# Minibinder substitutions against an Isoptericola VapC toxin

The target was a VapC family toxin of a type II toxin-antitoxin system from Isoptericola: MTAVVDASILAEYLVGSDAGMTARRHFAAHDSDLHAPDHAFIEVMTVLRGWDLGGHVPSARLGSALEDLSIVPLRRWPVDRLRGRIWALRQNISAYDAGYIALAEQLDASLLTADRHLERAAERFSPCAVELIAASTGR

The starting design was a 63-residue minibinder: MTRRERFLLRQLARSLQVNGHAIFYNPGLGEYEVFRIDEEKAKLVFVFASPSLEEAIDYAERN

Predicted starting complex, target first:
């Protein structure tokens, strides 16, 4: 029972938000077998930056989240092997979002996200299972 | 120490530890969540939840 995580739920998890607390339980249900495409790491930093600039998360928690990002137990996947499926989805889904979907399909994994846009895109255009955990930071 | 073990220790620092279990409060669900600590695989295994801390501690102590 493998899971792909996107940047939205990974960021919530690393800062320990309410959604991040819920994510821990969902991750354990997937035997903590977590995967992400390589671009997830840049996107997590983008999310954390936005929370810092918006004043949504104390700076100390953001610093701790960055440290945790360097050691979080998840497998990273190069994006180049996903390029065909990302390109096939291009008419309806951004390349960033398609990367998460393509990886979930390749691994026969559930896609875990806090982003309703990604959840809806996956439901419309992919057979992969999707689990939405409602975002709790930046709202 | 491995990356996985370091990450586990950081999670445990935020928990109440009882008899080989880690207990976290989930305010979104209003529950105390009990995870068994799997030291060999350096991970947490979800095993129980209750709105009562007493019940969570009792579960951890008995299991």
């Amino acid at each position: 029972m493998t899971a792909v995580v996107d940047a939205s739920i990974l960021a919530e998890y690393l800062v320990g938000s309410d959604a991040g607390m819920t994510a821990r339980r969902h991750f354990a249900a997937h035997d903590s077998d977590l995967h992400a495409p390589d671009h997830a790491f840049i996107e997590v930093m983008t999310v954390l930056r936005g929370w810092d600039l918006g004043g949504h998360v104390p700076s100390a928690r953001l610093g701790s989240a960055l440290e945790d990002l360097s050691i979080v137990p998840l497998r990273r996947w190069p994006v180049d092997r996903l390029r065909g499926r990302i390109w096939a989805l291009r008419q309806n889904i951004s390349a960033y979002d398609a990367g998460y979907i393509a990886l979930a399909e390749q691994l026969d994994a559930s896609l875990l996200t806090a982003d309703r846009h990604l959840e809806r895109a996956a439901e419309r255009f992919s057979p992969c299972a999707v689990e939405l955990i409602a975002a709790s930071t930046g709202r | 120490m491995t990356r996985r073990e370091r990450f586990l220790l950081r999670q445990l620092a935020r928990s109440l530890q009882v008899n080989g279990h880690a207990i976290f409060y989930n305010p979104g669900l209003g529950e105390y969540e009990v995870f068994r600590i799997d030291e060999e695989k350096a991970k947490l295994v979800f095993v129980f939840a209750s709105p009562s801390l007493e019940e969570a501690i009792d579960y951890a102590e008995r299991n």

The site was mostly helical and had two parts. The binder's first helix lay against target Y13, S64, E67, D68 and I71 to P73. Its strands and an adjoining loop covered the stretch from target D18 to D31, including M21, R24 and R25. Every structure here was predicted, and every binding outcome was inferred from those predictions without measurement.

## 1. R to Y at position 4

R4, in the binder's first helix, rested against target P73. Substituting tyrosine was computed to be neutral, and the starting design remained the current lead. The ring kept the P73 contact and also reached target V72, but this extra nonpolar contact apparently added little.

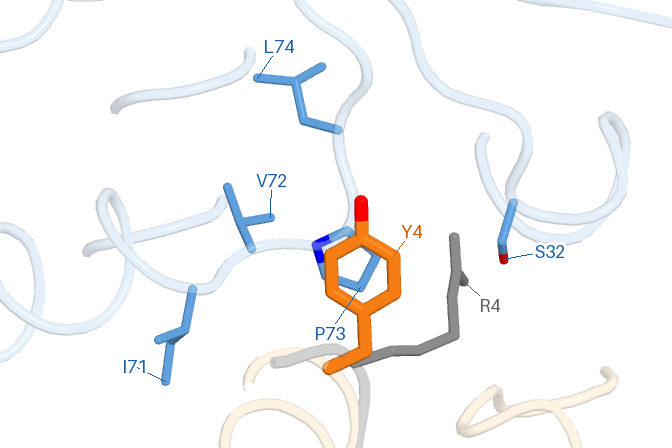
R to Y at position 4 beside target V72 and P73, with the old side chain gray, the new one orange and target residues blue. Here and below, any dashes link polar atoms that lie close in one sampled model; a bond that most other predictions lack is treated as absent in the text.

## 2. F to Y at position 35

On the binder's third strand, F35 packed against target R24, R25 and A28. Tyrosine was computed to be favorable, and this mutant became the current lead. Y35 packed only against R24, so the contacts did not explain the gain. A ring with a polar hydroxyl may suit these charged surroundings.

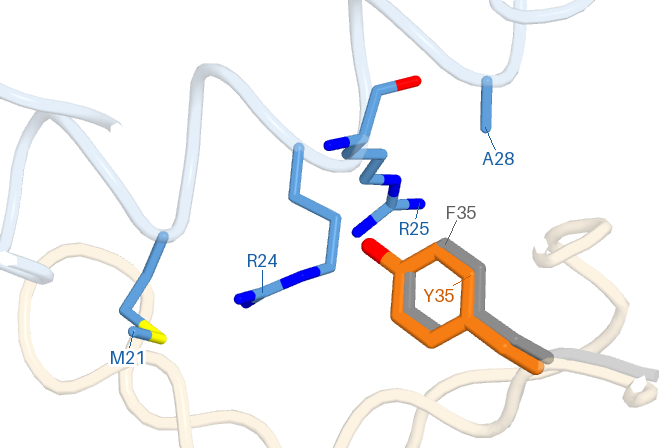
F to Y at position 35, with target R24, R25 and A28.

## 3. R to L at position 10

R10, in the first helix, hydrogen-bonded to target S64, including its backbone, and lay against E67 and D68, forming salt bridges with both. The substitution was computed to be strongly unfavorable. No reliable bound arrangement emerged, probably because leucine can neither donate side-chain hydrogen bonds nor balance the two acids.

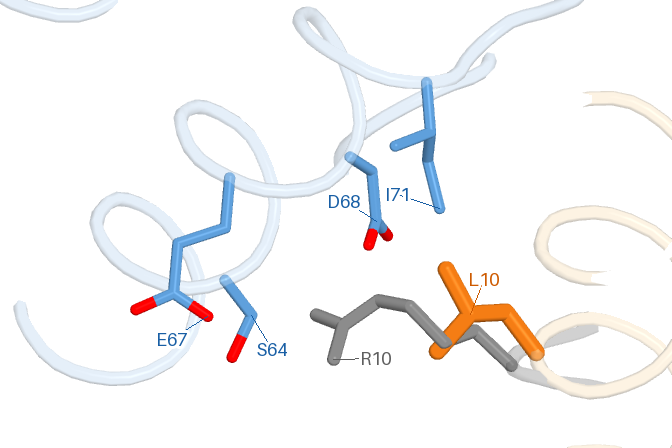
R to L at position 10, with target S64, E67 and D68.

## 4. R to E at position 14

One helical turn along, binder R14 hydrogen-bonded to target S64 and formed a salt bridge with D68, while sitting near the like-charged R61. Reversing its charge was computed to be unfavorable. E14 made no stable target contact, and binder R10 lost its hydrogen bonds to S64 and its packing against E67. This suggested that R14 also helped hold its neighbor in place.

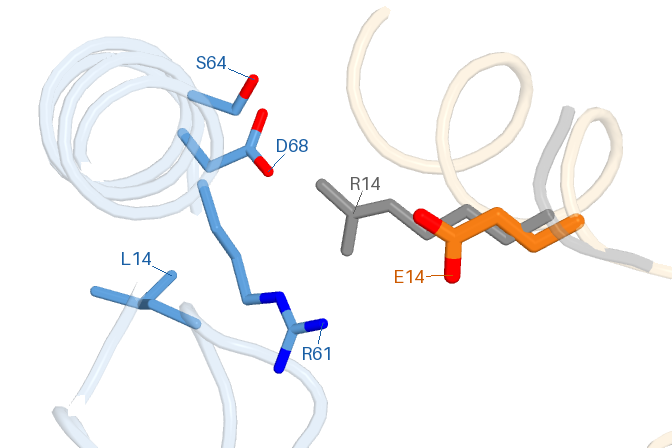
R to E at position 14, with target R61, S64 and D68.

## 5. L to K at position 29

L29, in a binder loop, only grazed target R25. Lysine here was computed to be strongly unfavorable. It put a positive charge near R25, and repulsion may have shifted the loop. The backbone of binder G28 gained a hydrogen bond to target T22, but binder N26 lost its contacts with M21 and T22, and binder K43 lost its salt bridge to D31.

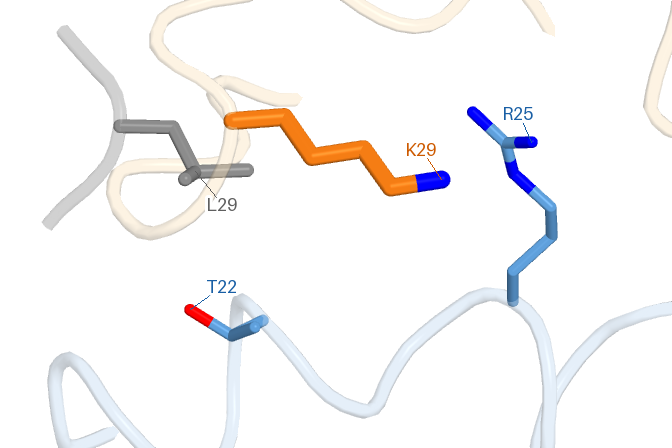
L to K at position 29, with target T22 and R25.

## 6. E to L at position 33

E33, on the third strand, lay against target R25 and formed a salt bridge with it. The leucine mutant was computed to be highly unfavorable and could not be placed on the target with confidence. Nonpolar bulk was apparently no replacement for a carboxylate facing this arginine.

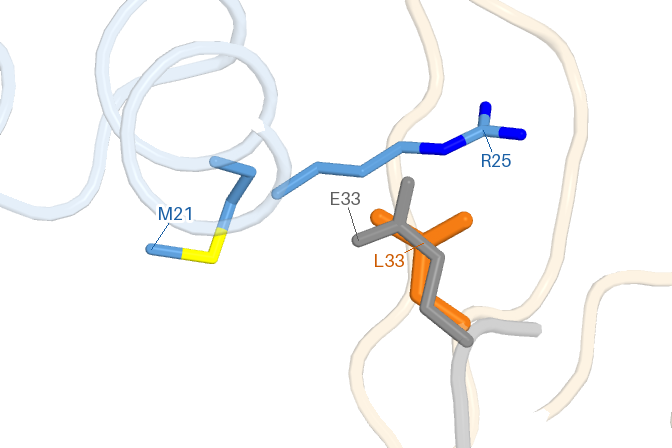
E to L at position 33, with target M21 and R25.

## 7. R to K at position 6

In the first helix, R6 packed against target I71. Lysine was computed to make no real difference, so the current lead stood. K6 kept the contact, although binder R10 no longer packed against target E67. Both side chains have a long aliphatic stem, which was probably enough for I71.

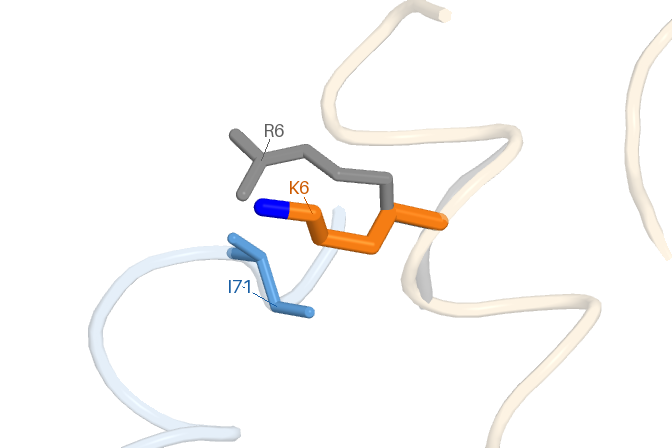
R to K at position 6, with target I71.

## 8. L to V at position 29

This mutant again changed binder L29, the loop residue that brushed target R25. Valine was computed to be neutral and was not carried forward. It had no persistent target contact, so leucine's light touch seemed dispensable. The earlier penalty for lysine therefore more likely came from the added charge than from losing leucine.

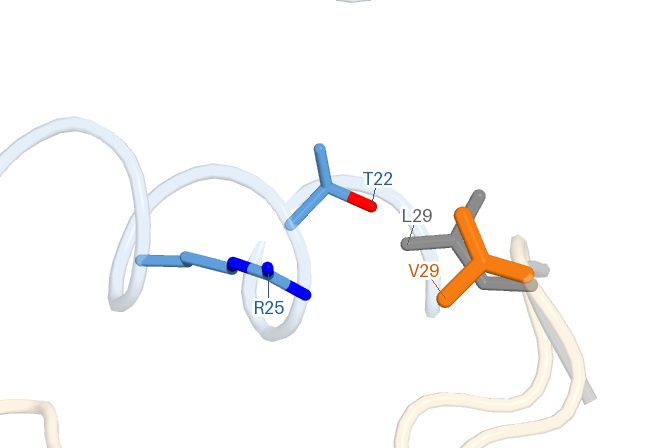
L to V at position 29, with target T22 and R25.

## 9. F to M at position 7

F7 projected from the first helix into a patch formed by target Y13, D68, I71, V72 and P73. Methionine was computed to be strongly unfavorable, and the prediction gave no dependable complex. Although hydrophobic, its flexible chain probably could not cover the patch as a flat, rigid ring did.

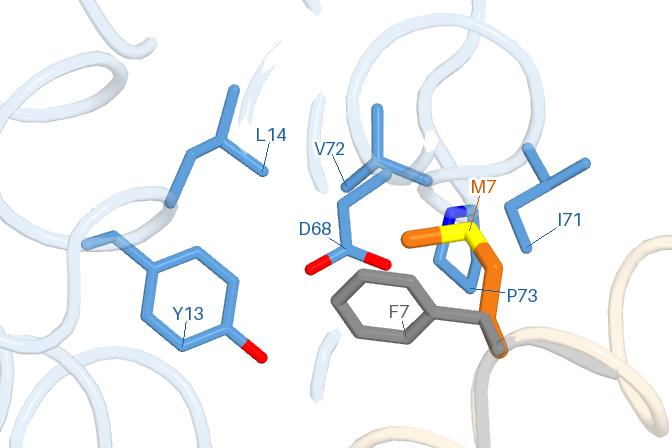
F to M at position 7, overlaid on the earlier design's pose, with target Y13, D68, I71, V72 and P73.

## 10. F to W at position 7

Tryptophan next replaced binder F7 against the same patch around target Y13 and I71. It was computed to be unfavorable, though less so than methionine. W7 kept the packing partners and added a hydrogen bond to Y13, but binder R10 lost its hydrogen bonds to target S64 and its packing against E67. The larger ring may have nudged the helix, trading away more than it gained.

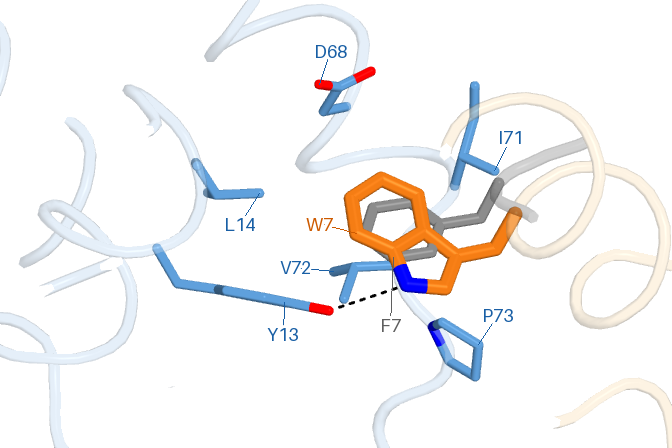
F to W at position 7, with target Y13, D68, I71, V72 and P73.

## 11. F to L at position 7

Here leucine took the place of binder F7 and its packing against target Y13, D68 and I71 to P73. The result was computed to be strongly unfavorable, with no trustworthy binding geometry. Taken with methionine and tryptophan, this suggested that the patch needed an aromatic ring of about phenylalanine's size.

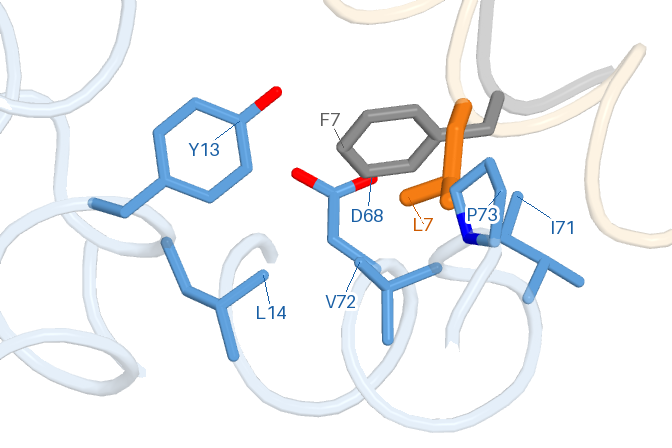
F to L at position 7, overlaid on the earlier design's pose, with target Y13, D68, I71, V72 and P73.

## 12. R to N at position 14

Binder R14, the partner of target S64 and D68, was changed to a short, uncharged amide. This was computed to be unfavorable. Like glutamate, asparagine held no lasting target contact, and binder R10 lost the same interactions with S64 and E67. The shared pattern pointed to the loss of arginine's reach and positive charge as the likely cause in both mutants.

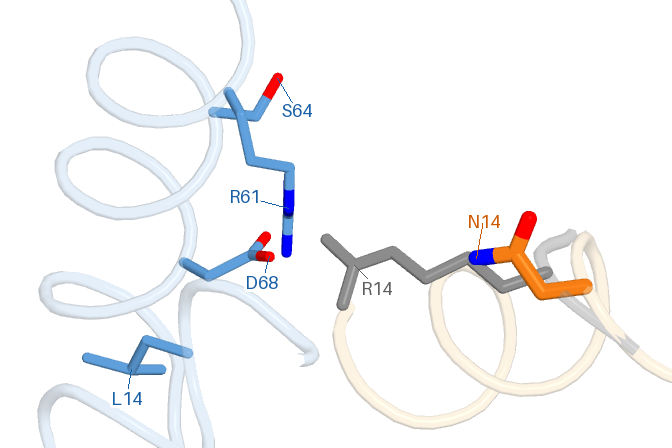
R to N at position 14, with target R61, S64 and D68.

## 13. N to Y at position 26

N26, on the binder's second strand, packed against target M21 and hydrogen-bonded to T22. Tyrosine was computed to be highly unfavorable, leaving the binder's placement uncertain. The bulky ring probably could not fit where the small amide had sat, or reproduce its hydrogen bond.

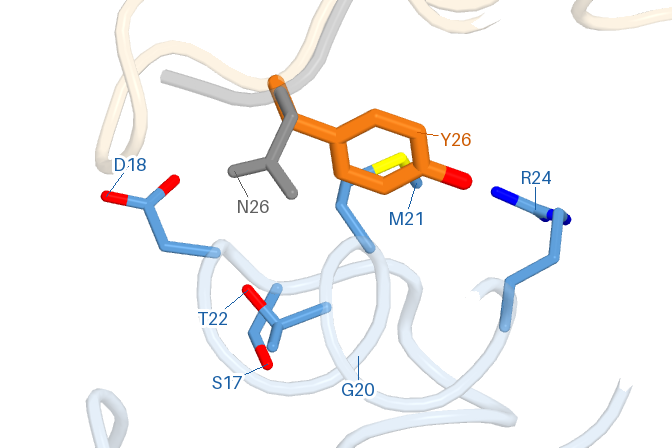
N to Y at position 26, overlaid on the earlier design's pose, with target D18, M21 and T22.

## 14. E to S at position 31

E31, on the third strand, made a salt bridge with target R25. Serine was computed to be neutral, and the current lead kept its glutamate. S31 made only marginal contact with R25, while binder R3 gained a hydrogen bond to the backbone of target S70. The lost bridge may have been offset by that bond, or been secondary to the one from binder E33.

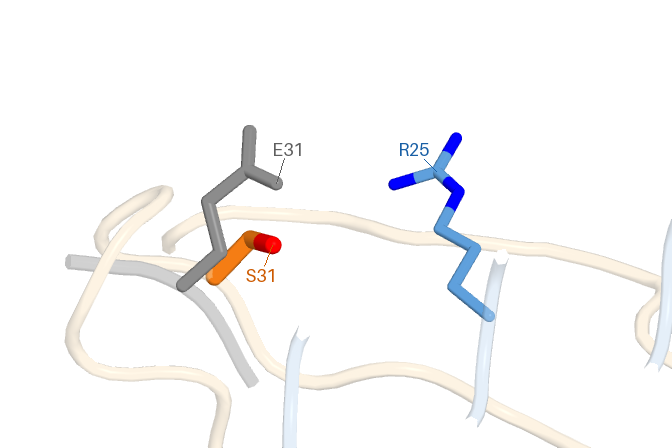
E to S at position 31, with target R25.

## 15. E to D at position 33

This substitution shortened binder E33, which packed against target R25 and paired with its charge, by one methylene group. It was computed to be favorable, and the mutant became the current lead, carrying both Y35 and D33. Aspartate kept both interactions with R25, and binder F24 gained packing against target M21. The shorter acid may have let the sheet settle closer to the target.

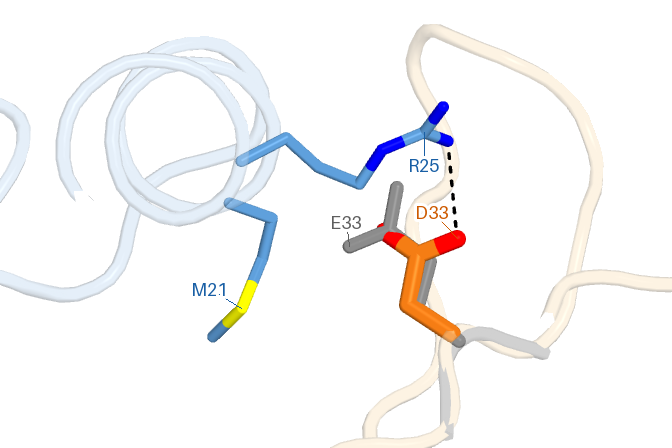
E to D at position 33, with target M21 and R25.

## 16. D to Q at position 33

The binder's new D33 lay against target R25 and formed a salt bridge with it. Glutamine was computed to be strongly unfavorable. Q33 still packed against R25, but the bridge was gone, and binder P27 lost its contact with target M21. Both uncharged residues tried here had fared far worse than the acids they replaced, which implicated the negative charge.

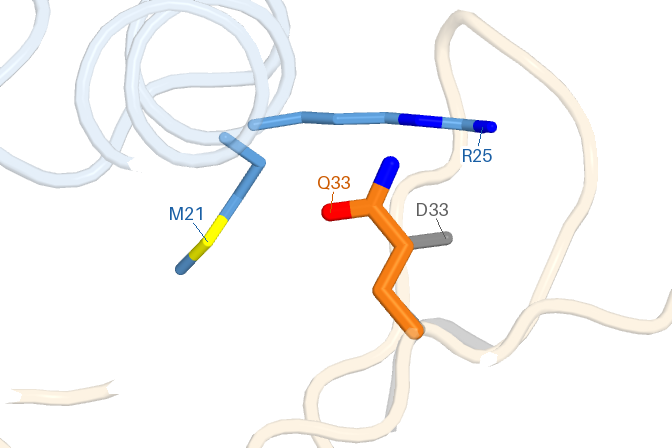
D to Q at position 33, with target M21 and R25.

## 17. P to S at position 27

P27, in the loop after the binder's second strand, rested on target D18 and M21. The change to serine was computed to be strongly unfavorable, and no convincing complex was predicted. Proline offers a nonpolar ring and restrains the backbone, so serine may have cost both packing and loop shape.

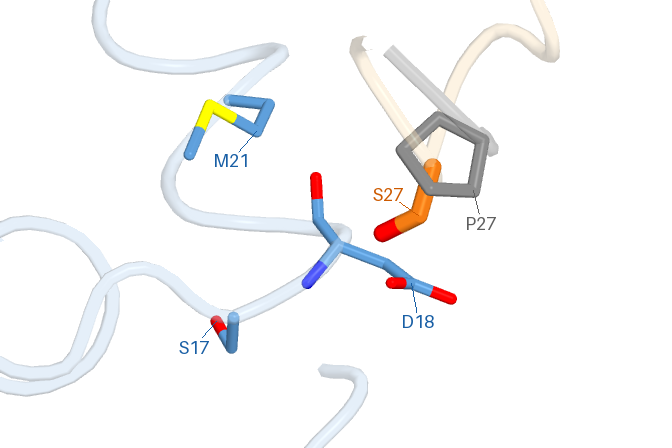
P to S at position 27, overlaid on the earlier design's pose, with target D18 and M21.

## 18. F to L at position 46

On the binder's fourth strand, F46 packed against target R25. Leucine was computed to be highly unfavorable and gave no well-defined bound position. An aromatic face can support an arginine through broad packing or cation-π attraction, which leucine probably could not match.

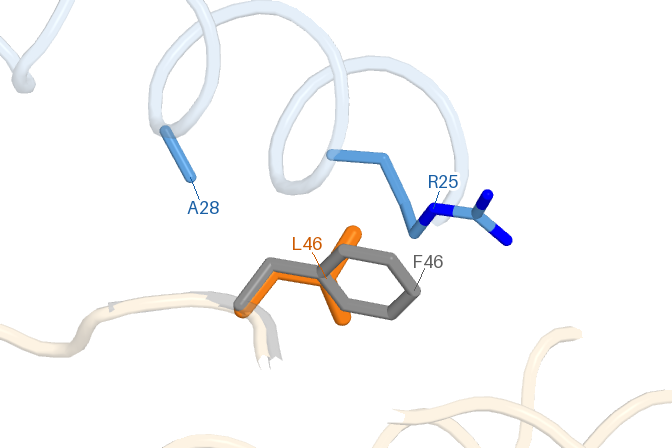
F to L at position 46, overlaid on the earlier design's pose, with target R25 and A28.

## The final design

The best design combined F to Y at position 35 with E to D at position 33: MTRRERFLLRQLARSLQVNGHAIFYNPGLGEYDVYRIDEEKAKLVFVFASPSLEEAIDYAERN

It was computed to be much more favorable than the start, with a confidently predicted interface. In this model, binder Y35 packed against target R24 and also hydrogen-bonded to the backbone of R25.

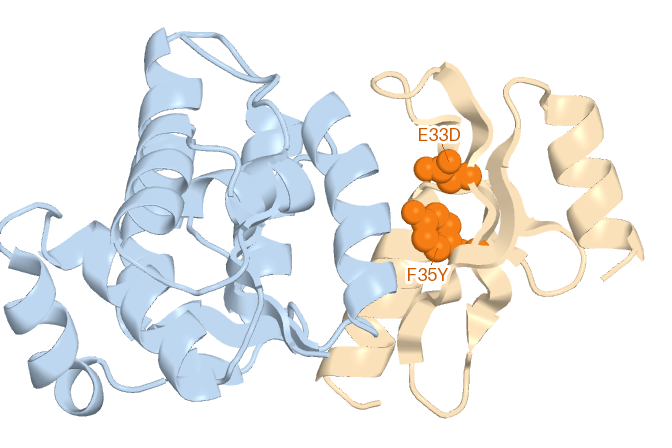
The final complex, with the target pale blue, the binder pale orange and the side chains that differ from the start as orange spheres.

## What the predictions favored

On the binder's first helix, the predictions favored phenylalanine at position 7 for the patch around target Y13 and I71, over both aliphatic residues and a larger ring. They also favored arginines at positions 10 and 14, facing target S64, E67 and D68.

On the sheet side, target R25 was best served by an acid at binder position 33, preferably aspartate, and an aromatic ring at 46. Tyrosine was preferred at 35, against target R24. A small amide at binder position 26 and proline at 27 suited the surface around target D18, M21 and T22.

Binder positions 4, 6 and 31 tolerated the single substitution tried at each, and 29 accepted valine. The predictions argued against adding positive charge near target R25, removing the charges at binder positions 10, 14 or 33, and placing a bulky ring at 26.